# Substitutions in an antibody Fv modelled against dynein light chain roadblock

Target, dynein light chain roadblock: QAEVEETLKRLQSQKGVQGIIVVNTEGIPIKSTMDNSTTTQYANLMHNFILKARSTVREIDPQNDLTFLRIRSKKNEIMVAPDKDYFLIVIQNPTE

Starting binder, heavy and light variable domains: VH: EVQLVESGGVLVKPGGSLKLSCAASGFTDTIYFMSWVRQTPEKRLEWVATIDAIEDSIYYTDDVKGRFTVSRDNARNNLFLQMSHLRSEDTGIYYCSRDLIIETHVFWGRGTTLTVSS VL: DIQMTQSPTSLSVSVGETVTITCRISENTDHFIAWYQQKEGKSPQLLVYAAKNLADGVPSRFSGSGSGTQYSLKINSLQSEDFGNYYCQHDDPSSTTFGGGTKVEIK

Backbone model:
Amino acid sequence: QAEVEETLKRLQSQKGVQGIIVVNTEGIPIKSTMDNSTTTQYANLMHNFILKARSTVREIDPQNDLTFLRIRSKKNEIMVAPDKDYFLIVIQNPTE
Amino acid sequence: EVQLVESGGVLVKPGGSLKLSCAASGFTDTIYFMSWVRQTPEKRLEWVATIDAIEDSIYYTDDVKGRFTVSRDNARNNLFLQMSHLRSEDTGIYYCSRDLIIETHVFWGRGTTLTVSS
Amino acid sequence: DIQMTQSPTSLSVSVGETVTITCRISENTDHFIAWYQQKEGKSPQLLVYAAKNLADGVPSRFSGSGSGTQYSLKINSLQSEDFGNYYCQHDDPSSTTFGGGTKVEIK
């Protein structure tokens, strides 16, 4: 919860947030600023991606753990920040 | 201490207009929904409108589209519901609520009573 | 568009009994179902969100379940403070619907 709140504080100083989704440790969305179908799509896809990213980081170094994932595309940036009980998914405008 | 206080509910004749207010104080959250929900005399809960705090998108239930308008003051301390063409079925207790998305808390005011009757 | 049928409309029960309230949704929907408790003269209070998650501070005797078109709120070993009205809600920022309510009263 504290890392999620810290991330949200940083987002307050940034423009261009398109959506925010809170996802539990099982990958199930529990809160969202976006409509339900979009929320479910992002949560499902990012959960699978996070699991793969986390295993990759740990396979490279078993003493390491993923703390932050950022995916930048032409139209947006998807940021995932894990907390002890939740994942935060933020969809925002690309930073340029 | 956080608080939501609705005001402005009165007796209005059908066809009339009225503006309700919801004053928010003590909140420090920046990511939330604010909603208007009304409770009929039969105790049914009916969603009226929602505004998100991030993009200021406003959503209305179909029944009130074209008749009700949500707005906020510049400081975002007050949420308003401007109502026109009021009908008897608009009668009820109007609550405002604030959903603190991250904290999984929803705060509700105590409501303000609107009666639409000849 | 979304219609929610909540049953039963009322329950008369004793302290210590287990209560189950159900909510049926007219369309195959997502799991964003919430449950609210409203005591006489008070505003609603959130109990459960996203079908199964207890809101902060809610006793563990409350639990939510369900998927698809059917959802339930269960109160194990009902306490005297649990009497009141209960509402299910399909929670979508662009379109929210409440069930008709269930009155839980002392037998």
């Amino acid at each position: 919860q504290a890392e999620v709140e810290e991330t949200l504080k940083r987002l307050q100083s940034q423009k261009g947030v398109q959506g925010i989704i809170v996802v539990n440790t099982e990958g199930i969305p529990i809160k969202s600023t976006m409509d339900n179908s979009t929320t479910t799509q992002y949560a499902n896809l990012m959960h699978n991606f996070i699991l793969k990213a986390r295993s990759t980081v740990r396979e490279i170094d078993p003493q390491n753990d993923l703390t932050f994932l950022r995916i930048r595309s032409k139209k947006n940036e998807i940021m995932v920040a894990p907390d002890k009980d939740y994942f935060l998914i933020v969809i925002q405008n690309p930073t340029e | 201490e956080v608080q939501l206080v609705e005001s402005g509910g009165v007796l209005v004749k059908p066809g009339g207009s009225l503006k309700l207010s919801c004053a928010a104080s003590g909140f420090t959250d920046t990511i939330y929904f604010m909603s208007w929900v009304r409770q009929t005399p039969e105790k049914r809960l009916e969603w009226v409108a929602t505004i998100d705090a991030i993009e200021d998108s406003i959503y209305y239930t179909d029944d009130v589209k074209g008749r009700f308008t949500v707005s906020r003051d510049n400081a975002r301390n007050n949420l308003f519901l401007q109502m026109s063409h009021l009908r008897s079925e608009d009668t009820g207790i109007y609550y405002c609520s604030r959903d603190l998305i991250i904290e999984t808390h929803v705060f509700w005011g105590r409501g303000t009573t609107l009666t639409v009757s000849s | 568009d979304i219609q929610m049928t909540q049953s039963p409309t009322s329950l008369s029960v004793s302290v210590g009994e287990t209560v189950t309230i159900t909510c049926r949704i007219s369309e195959n929907t997502d799991h964003f179902i919430a449950w609210y408790q409203q005591k006489e003269g008070k505003s609603p209070q959130l109990l459960v969100y996203a079908a199964k998650n207890l809101a902060d501070g809610v006793p563990s005797r409350f639990s939510g379940s369900g998927s698809g078109t059917q959802y339930s709120l269960k109160i194990n070993s009902l306490q005297s403070e649990d009497f009141g009205n209960y509402y299910c809600q399909h929670d979508d920022p662009s379109s929210t619907t409440f069930g008709g309510g269930t009155k839980v009263e002392i037998k």

The starting Fv lay across the target's Ile28–Thr33 segment and the helix beginning at Asn36, with heavy-chain loops reaching toward target Leu8, Gln12 and Ile20. Numbering is sequential along each chain, and "heavy" and "light" always mean the binder. All structures and binding effects described here were computed, not measured.

## Heavy I101A

Heavy Ile101, in CDR-H3, rested against target Thr33. The substitution pushed predicted binding downward, and the variant had no reliable pose. Alanine was probably too small to fill the space left by isoleucine.

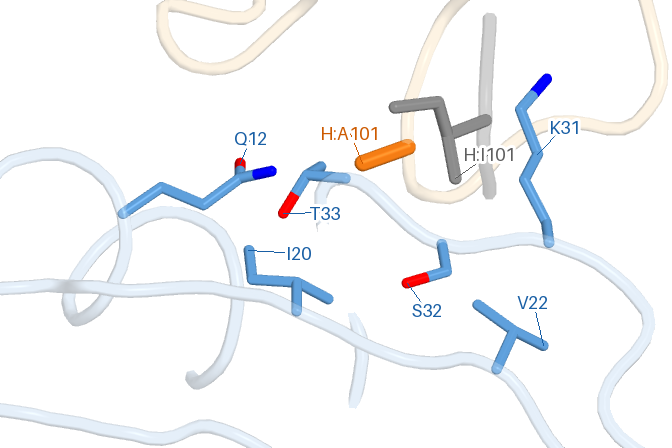
Heavy I101A near target Lys31, Ser32 and Thr33, with the old side chain gray, the new one orange and target residues blue. In every panel, a dashed line is a polar contact in that particular model; a bond that most other predictions lack is treated as absent in the text.

## Heavy A53N

Heavy Ala53, in CDR-H2, had no consistent target contact. Asparagine improved predicted affinity and joined the running best. It made no consistent contact either, but light Asp92 gained a hydrogen bond to the backbone of target Asn36, suggesting an indirect effect on how the Fv sat.

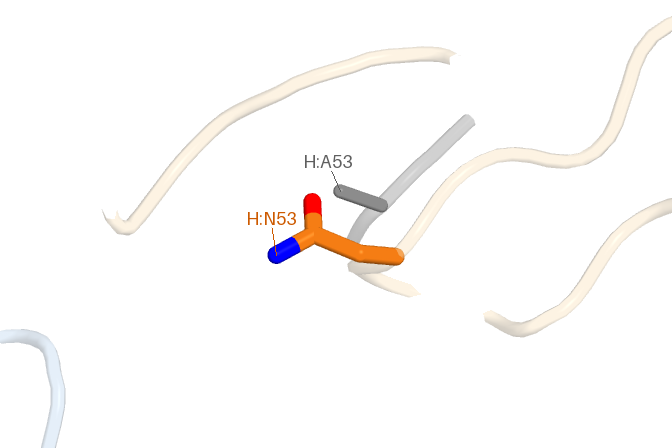
Heavy A53N, with no target residue close enough to draw.

## Heavy D52N

Neighbouring heavy Asp52 also lacked a steady contact. The binder with D52N roughly matched the running best in the predictions and was not kept. Asn52 stayed off the target, while heavy Ile54 lost target Val17 and Thr33 and light Asp92 lost its new backbone bond, apparently at little cost.

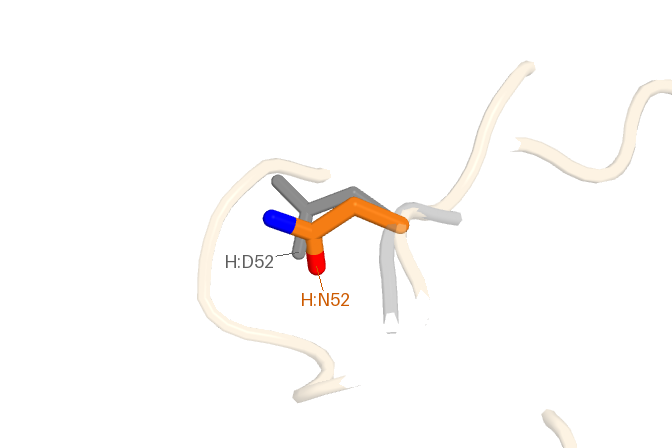
Heavy D52N, with no target residue within drawing range.

## Heavy E103F and light F32Y

Heavy Glu103 lay near the like-charged target Glu5, and light Phe32 touched target Pro29, Asn36 and Thr39. The pair greatly weakened predicted binding, leaving no trustworthy pose. The tyrosine hydroxyl may have crowded its neighbours, but either substitution could have been responsible.

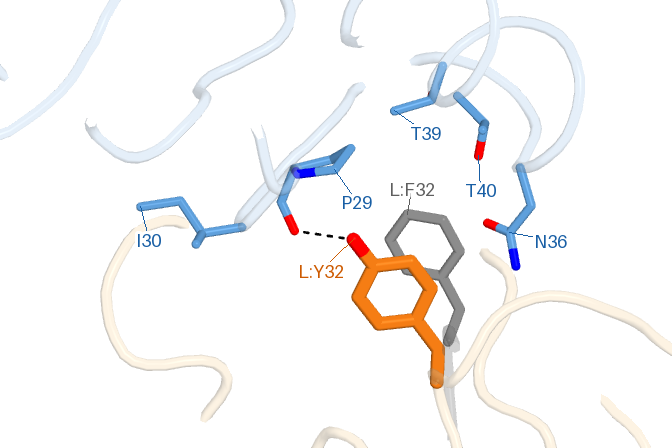
Light F32Y among target Pro29, Asn36, Thr39 and Thr40.

## Heavy D99W

Heavy Asp99 formed a salt bridge with target Lys31. With tryptophan in place, the modelled binder fell far below the running best and could not be placed with confidence. A bulky, neutral ring presumably made a poor partner for the lysine's positive charge.

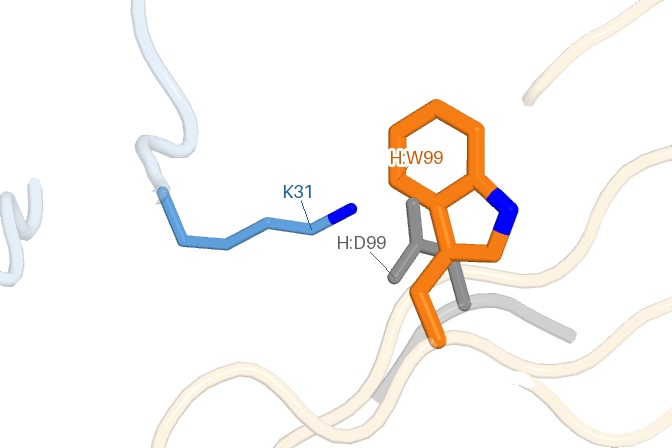
Heavy D99W beside target Lys31.

## Heavy I54V

Heavy Ile54 contacted target Val17 and Thr33. Shortening it left predicted binding about level, and the running best stood. Valine retained Val17 but lost Thr33, while heavy Ile31 picked up target Leu11. The extra carbon of isoleucine seemed dispensable.

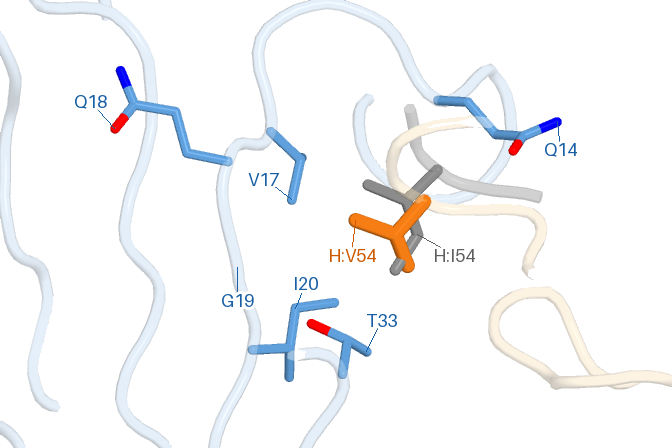
Heavy I54V near target Val17, Ile20 and Thr33.

## Heavy D99T

This variant put a small polar residue in place of heavy Asp99, the partner of target Lys31. Predicted affinity dropped sharply, with no dependable pose. Since both threonine and tryptophan fared badly, the missing charge was a likelier cause than bulk.

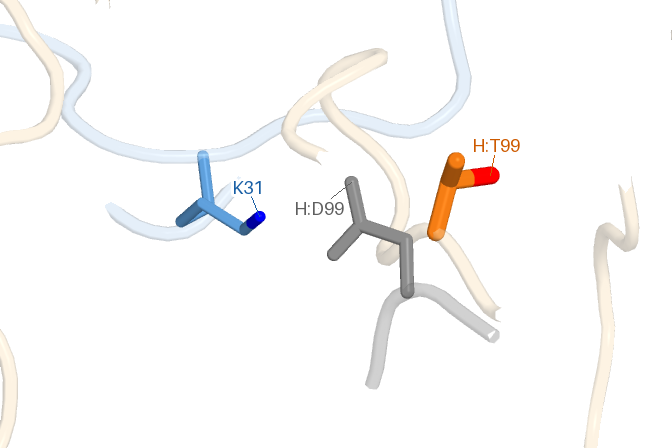
Heavy D99T beside target Lys31, with the variant superimposed on the earlier design's pose.

## Heavy I54N and light D30G

Heavy Ile54 touched target Val17 and Thr33, while light Asp30 lay against target Asn36 and hydrogen-bonded to it. The variant was predicted to outbind the running best, and both substitutions were carried forward. Neither new residue held a steady contact, but light Asp92 gained one with target Asp35. Removing the old side chains may have let the Fv settle differently, though neither substitution could be credited alone.

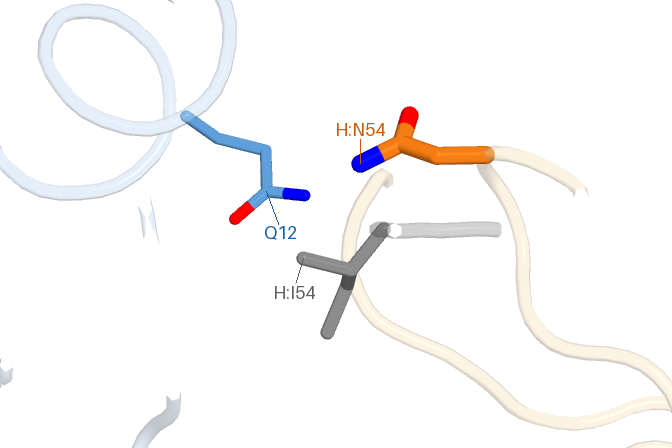
Heavy I54N near target Gln12, with the old binder superimposed on the variant's pose.

## Heavy V106K and light F32Y

Heavy Val106 grazed target Lys31, and light Phe32 still met target Pro29, Asn36 and Thr39. Together the substitutions greatly weakened modelled binding, and no convincing pose emerged. A lysine might have repelled Lys31. F32Y had now featured in two large losses, but never alone.

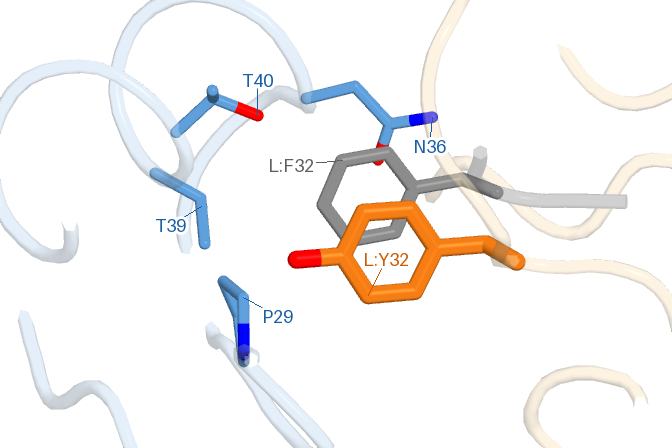
Light F32Y next to target Pro29, Asn36, Thr39 and Thr40.

## Light T29I

Light Thr29, in CDR-L1, only brushed target Asn36. With isoleucine in place, the binder was predicted to fall far short of the running best. Ile29 kept that marginal contact, but the backbone of light Asp91 lost its hydrogen bond to Asn36. The larger, nonpolar side chain may have disturbed the loops around that residue.

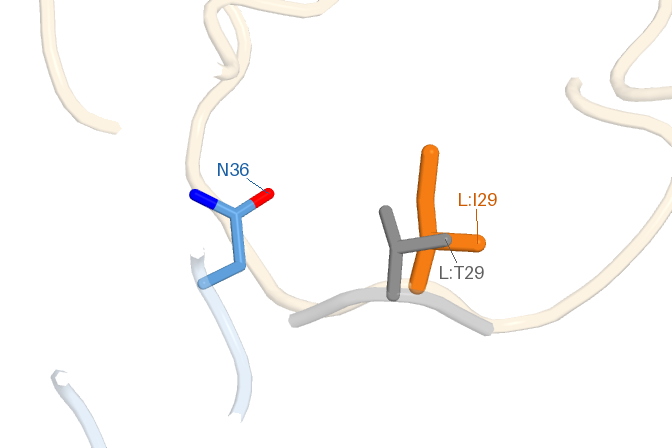
Light T29I near target Asn36.

## Heavy L100P and V106A

Heavy Leu100 and Val106 each made glancing contact with target Lys31. The pair drove predicted binding steeply downward and left the pose uncertain. Proline could have distorted CDR-H3, or alanine could have removed support for it; the two were not tested separately.

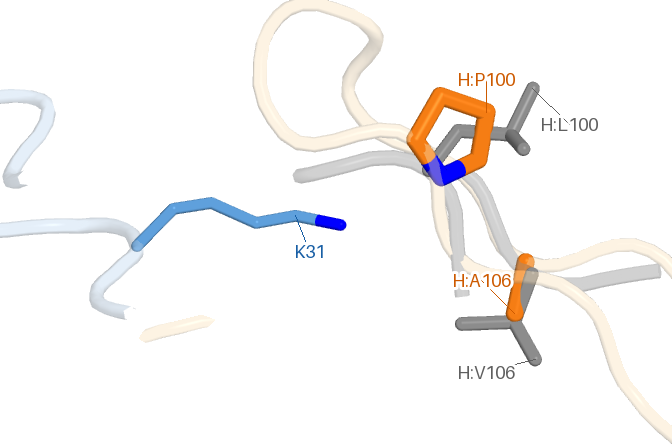
Heavy L100P and V106A around target Lys31.

## Light N53Y

Light Asn53, in CDR-L2, skimmed target Ile30. Tyrosine left predicted affinity essentially as it was and was not retained. It lay against Ile30 and hydrogen-bonded to target Asn24 and Glu26, while heavy Ile31, Asn54 and Thr104 gained contacts with target Leu11, Gln14 and Ile30, respectively. The new hydrogen bonds may merely have replaced bonds to water.

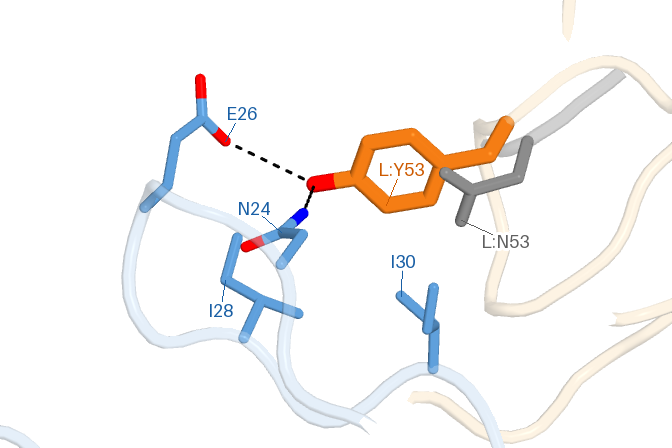
Light N53Y beside target Asn24, Glu26, Ile28 and Ile30.

## Heavy I102V and light F32V

Heavy Ile102 leaned on target Leu8, and light Phe32 covered target Pro29, Asn36 and Thr39. The binder with both valines badly underperformed the running best in the predictions and lacked a credible pose. Both substitutions removed hydrophobic surface, so either or both may have loosened the fit.

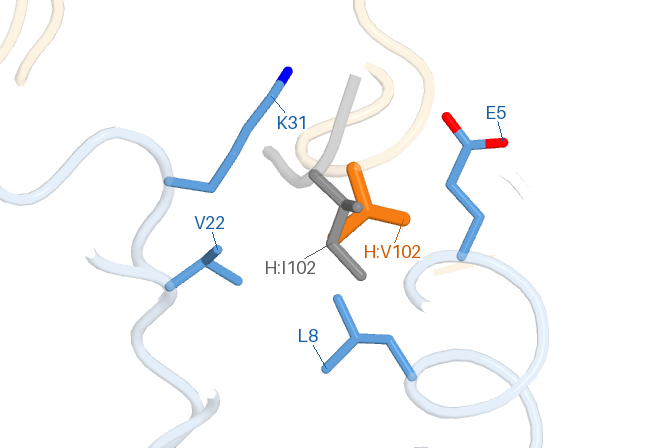
Heavy I102V near target Glu5, Leu8, Val22 and Lys31.

## Heavy F33R and I101Q

Heavy Phe33 touched target Thr33, and heavy Ile101 lay along target Lys31, Ser32 and Thr33. The substitutions severely weakened computed binding, with no reliable placement. Burying polar groups against this strand and loop was probably costly, although the blame could not be divided.

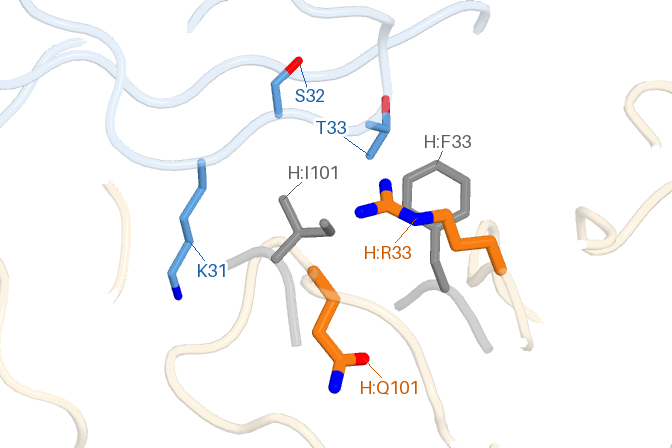
Heavy F33R and I101Q facing target Lys31, Ser32 and Thr33.

## Light I33L

Light Ile33 made no lasting contact with the target. With leucine in place, predicted binding was far weaker than for the running best. Leu33 also stayed off the target, but the backbone of light Asp91 and the side chain of light Asp92 lost hydrogen bonds to target Asn36, while the backbone of light Thr29 gained one. Different branching may have shifted the loops from beneath.

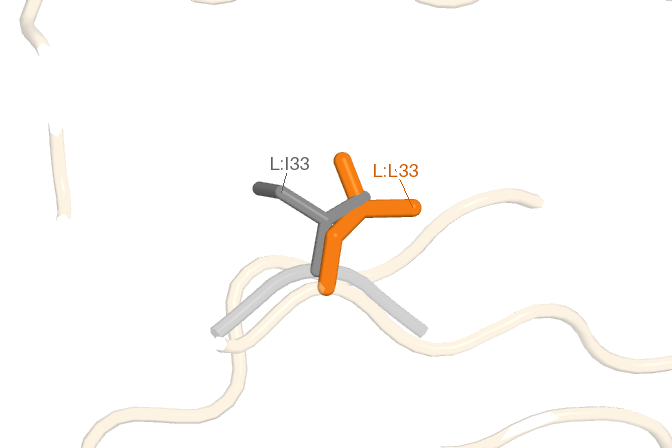
Light I33L, with no target residue near enough to show.

## Heavy T30Q and light P93Q

Heavy Thr30 contacted target Lys9, and light Pro93 sat against target Thr33 and Met34. The pair moved predicted binding downward. Heavy Gln30 only just reached target Gln12, whereas light Gln93 kept proline's contacts and added hydrogen bonds to the backbone of target Thr33 and Asp35.

Elsewhere, light Thr29 gained a backbone bond to target Asn36, and light Phe32 reached target Ile30 and Lys31. However, heavy Ile101 lost Lys31, light His90 lost its bond to Asn36, and light Asp92 lost Asp35. Those losses may have outweighed the gains, with neither substitution isolated as the cause.

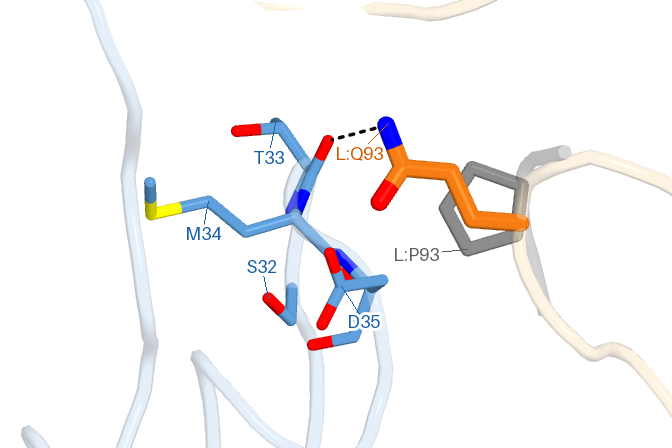
Light P93Q alongside target Ser32, Thr33, Met34 and Asp35.

## Heavy E103L

Heavy Glu103 still sat near the negative charge of target Glu5. Leucine sharply lowered predicted affinity and gave no secure pose. Relieving repulsion might have been expected to help, so the contacts did not explain this. As with the earlier phenylalanine, a hydrophobic side chain may have suited this part of the loop poorly.

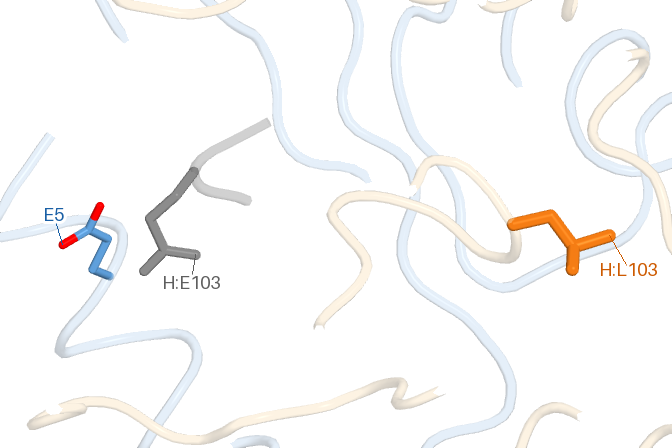
Heavy E103L near target Glu5, with the variant overlaid on the earlier design's pose.

## Heavy F33L

Heavy Phe33, in CDR-H1, pressed against target Thr33. The binder with F33L was predicted to outbind the running best and replaced it. Leucine kept the same contact, so the gain had no obvious source. A smaller side chain that remained nonpolar may simply have fitted better.

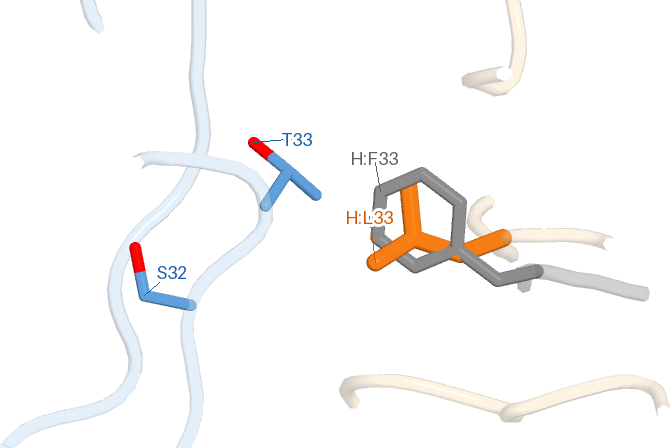
Heavy F33L beside target Ser32 and Thr33.

## The final design and what the target wants

The best design overall combined heavy F33L, A53N and I54N with light D30G. It was predicted to bind far better than the start, with moderate confidence in the modelled interface.

Final binder: VH: EVQLVESGGVLVKPGGSLKLSCAASGFTDTIYLMSWVRQTPEKRLEWVATIDNNEDSIYYTDDVKGRFTVSRDNARNNLFLQMSHLRSEDTGIYYCSRDLIIETHVFWGRGTTLTVSS VL: DIQMTQSPTSLSVSVGETVTITCRISENTGHFIAWYQQKEGKSPQLLVYAAKNLADGVPSRFSGSGSGTQYSLKINSLQSEDFGNYYCQHDDPSSTTFGGGTKVEIK

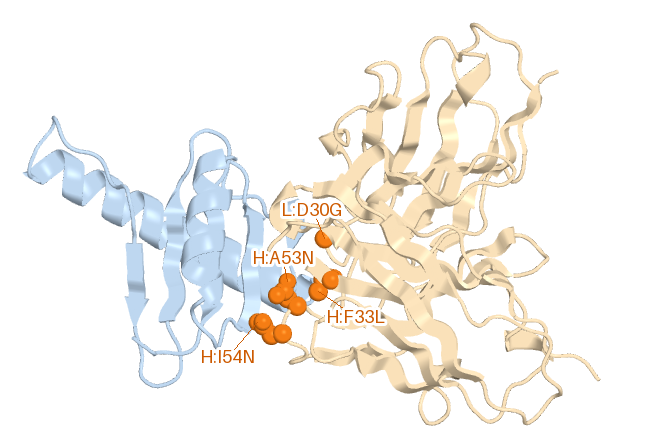
The final complex, with the target pale blue, the binder pale orange and side chains differing from the start as orange spheres.

The predictions favored a negative charge at heavy 99 opposite target Lys31, and nonpolar side chains against target Lys31–Thr33: isoleucine over alanine at heavy 101, and leucine over phenylalanine at heavy 33. They also favored preserving the hydrogen bonds from light His90, Asp91 and Asp92 to target Asn36, along with light Thr29 and Ile33, which appeared to support that arrangement.

Light His31, Phe32, Tyr49 and Ala50 covered target Ile28–Ile30, while heavy Ile31 and Ile102 met target Ile20 and Leu88. Of these binder residues, only Phe32 and Ile102 were varied. Every variant changing them fared badly, but always with a second substitution, so the case for keeping them was less direct.

Heavy 52–54 and light 53 were more tolerant, and added contacts alone did not ensure a predicted gain. The changes the predictions most clearly disfavored were neutralizing heavy Asp99, putting leucine in place of heavy Glu103 and disturbing the light-chain loops around target Asn36.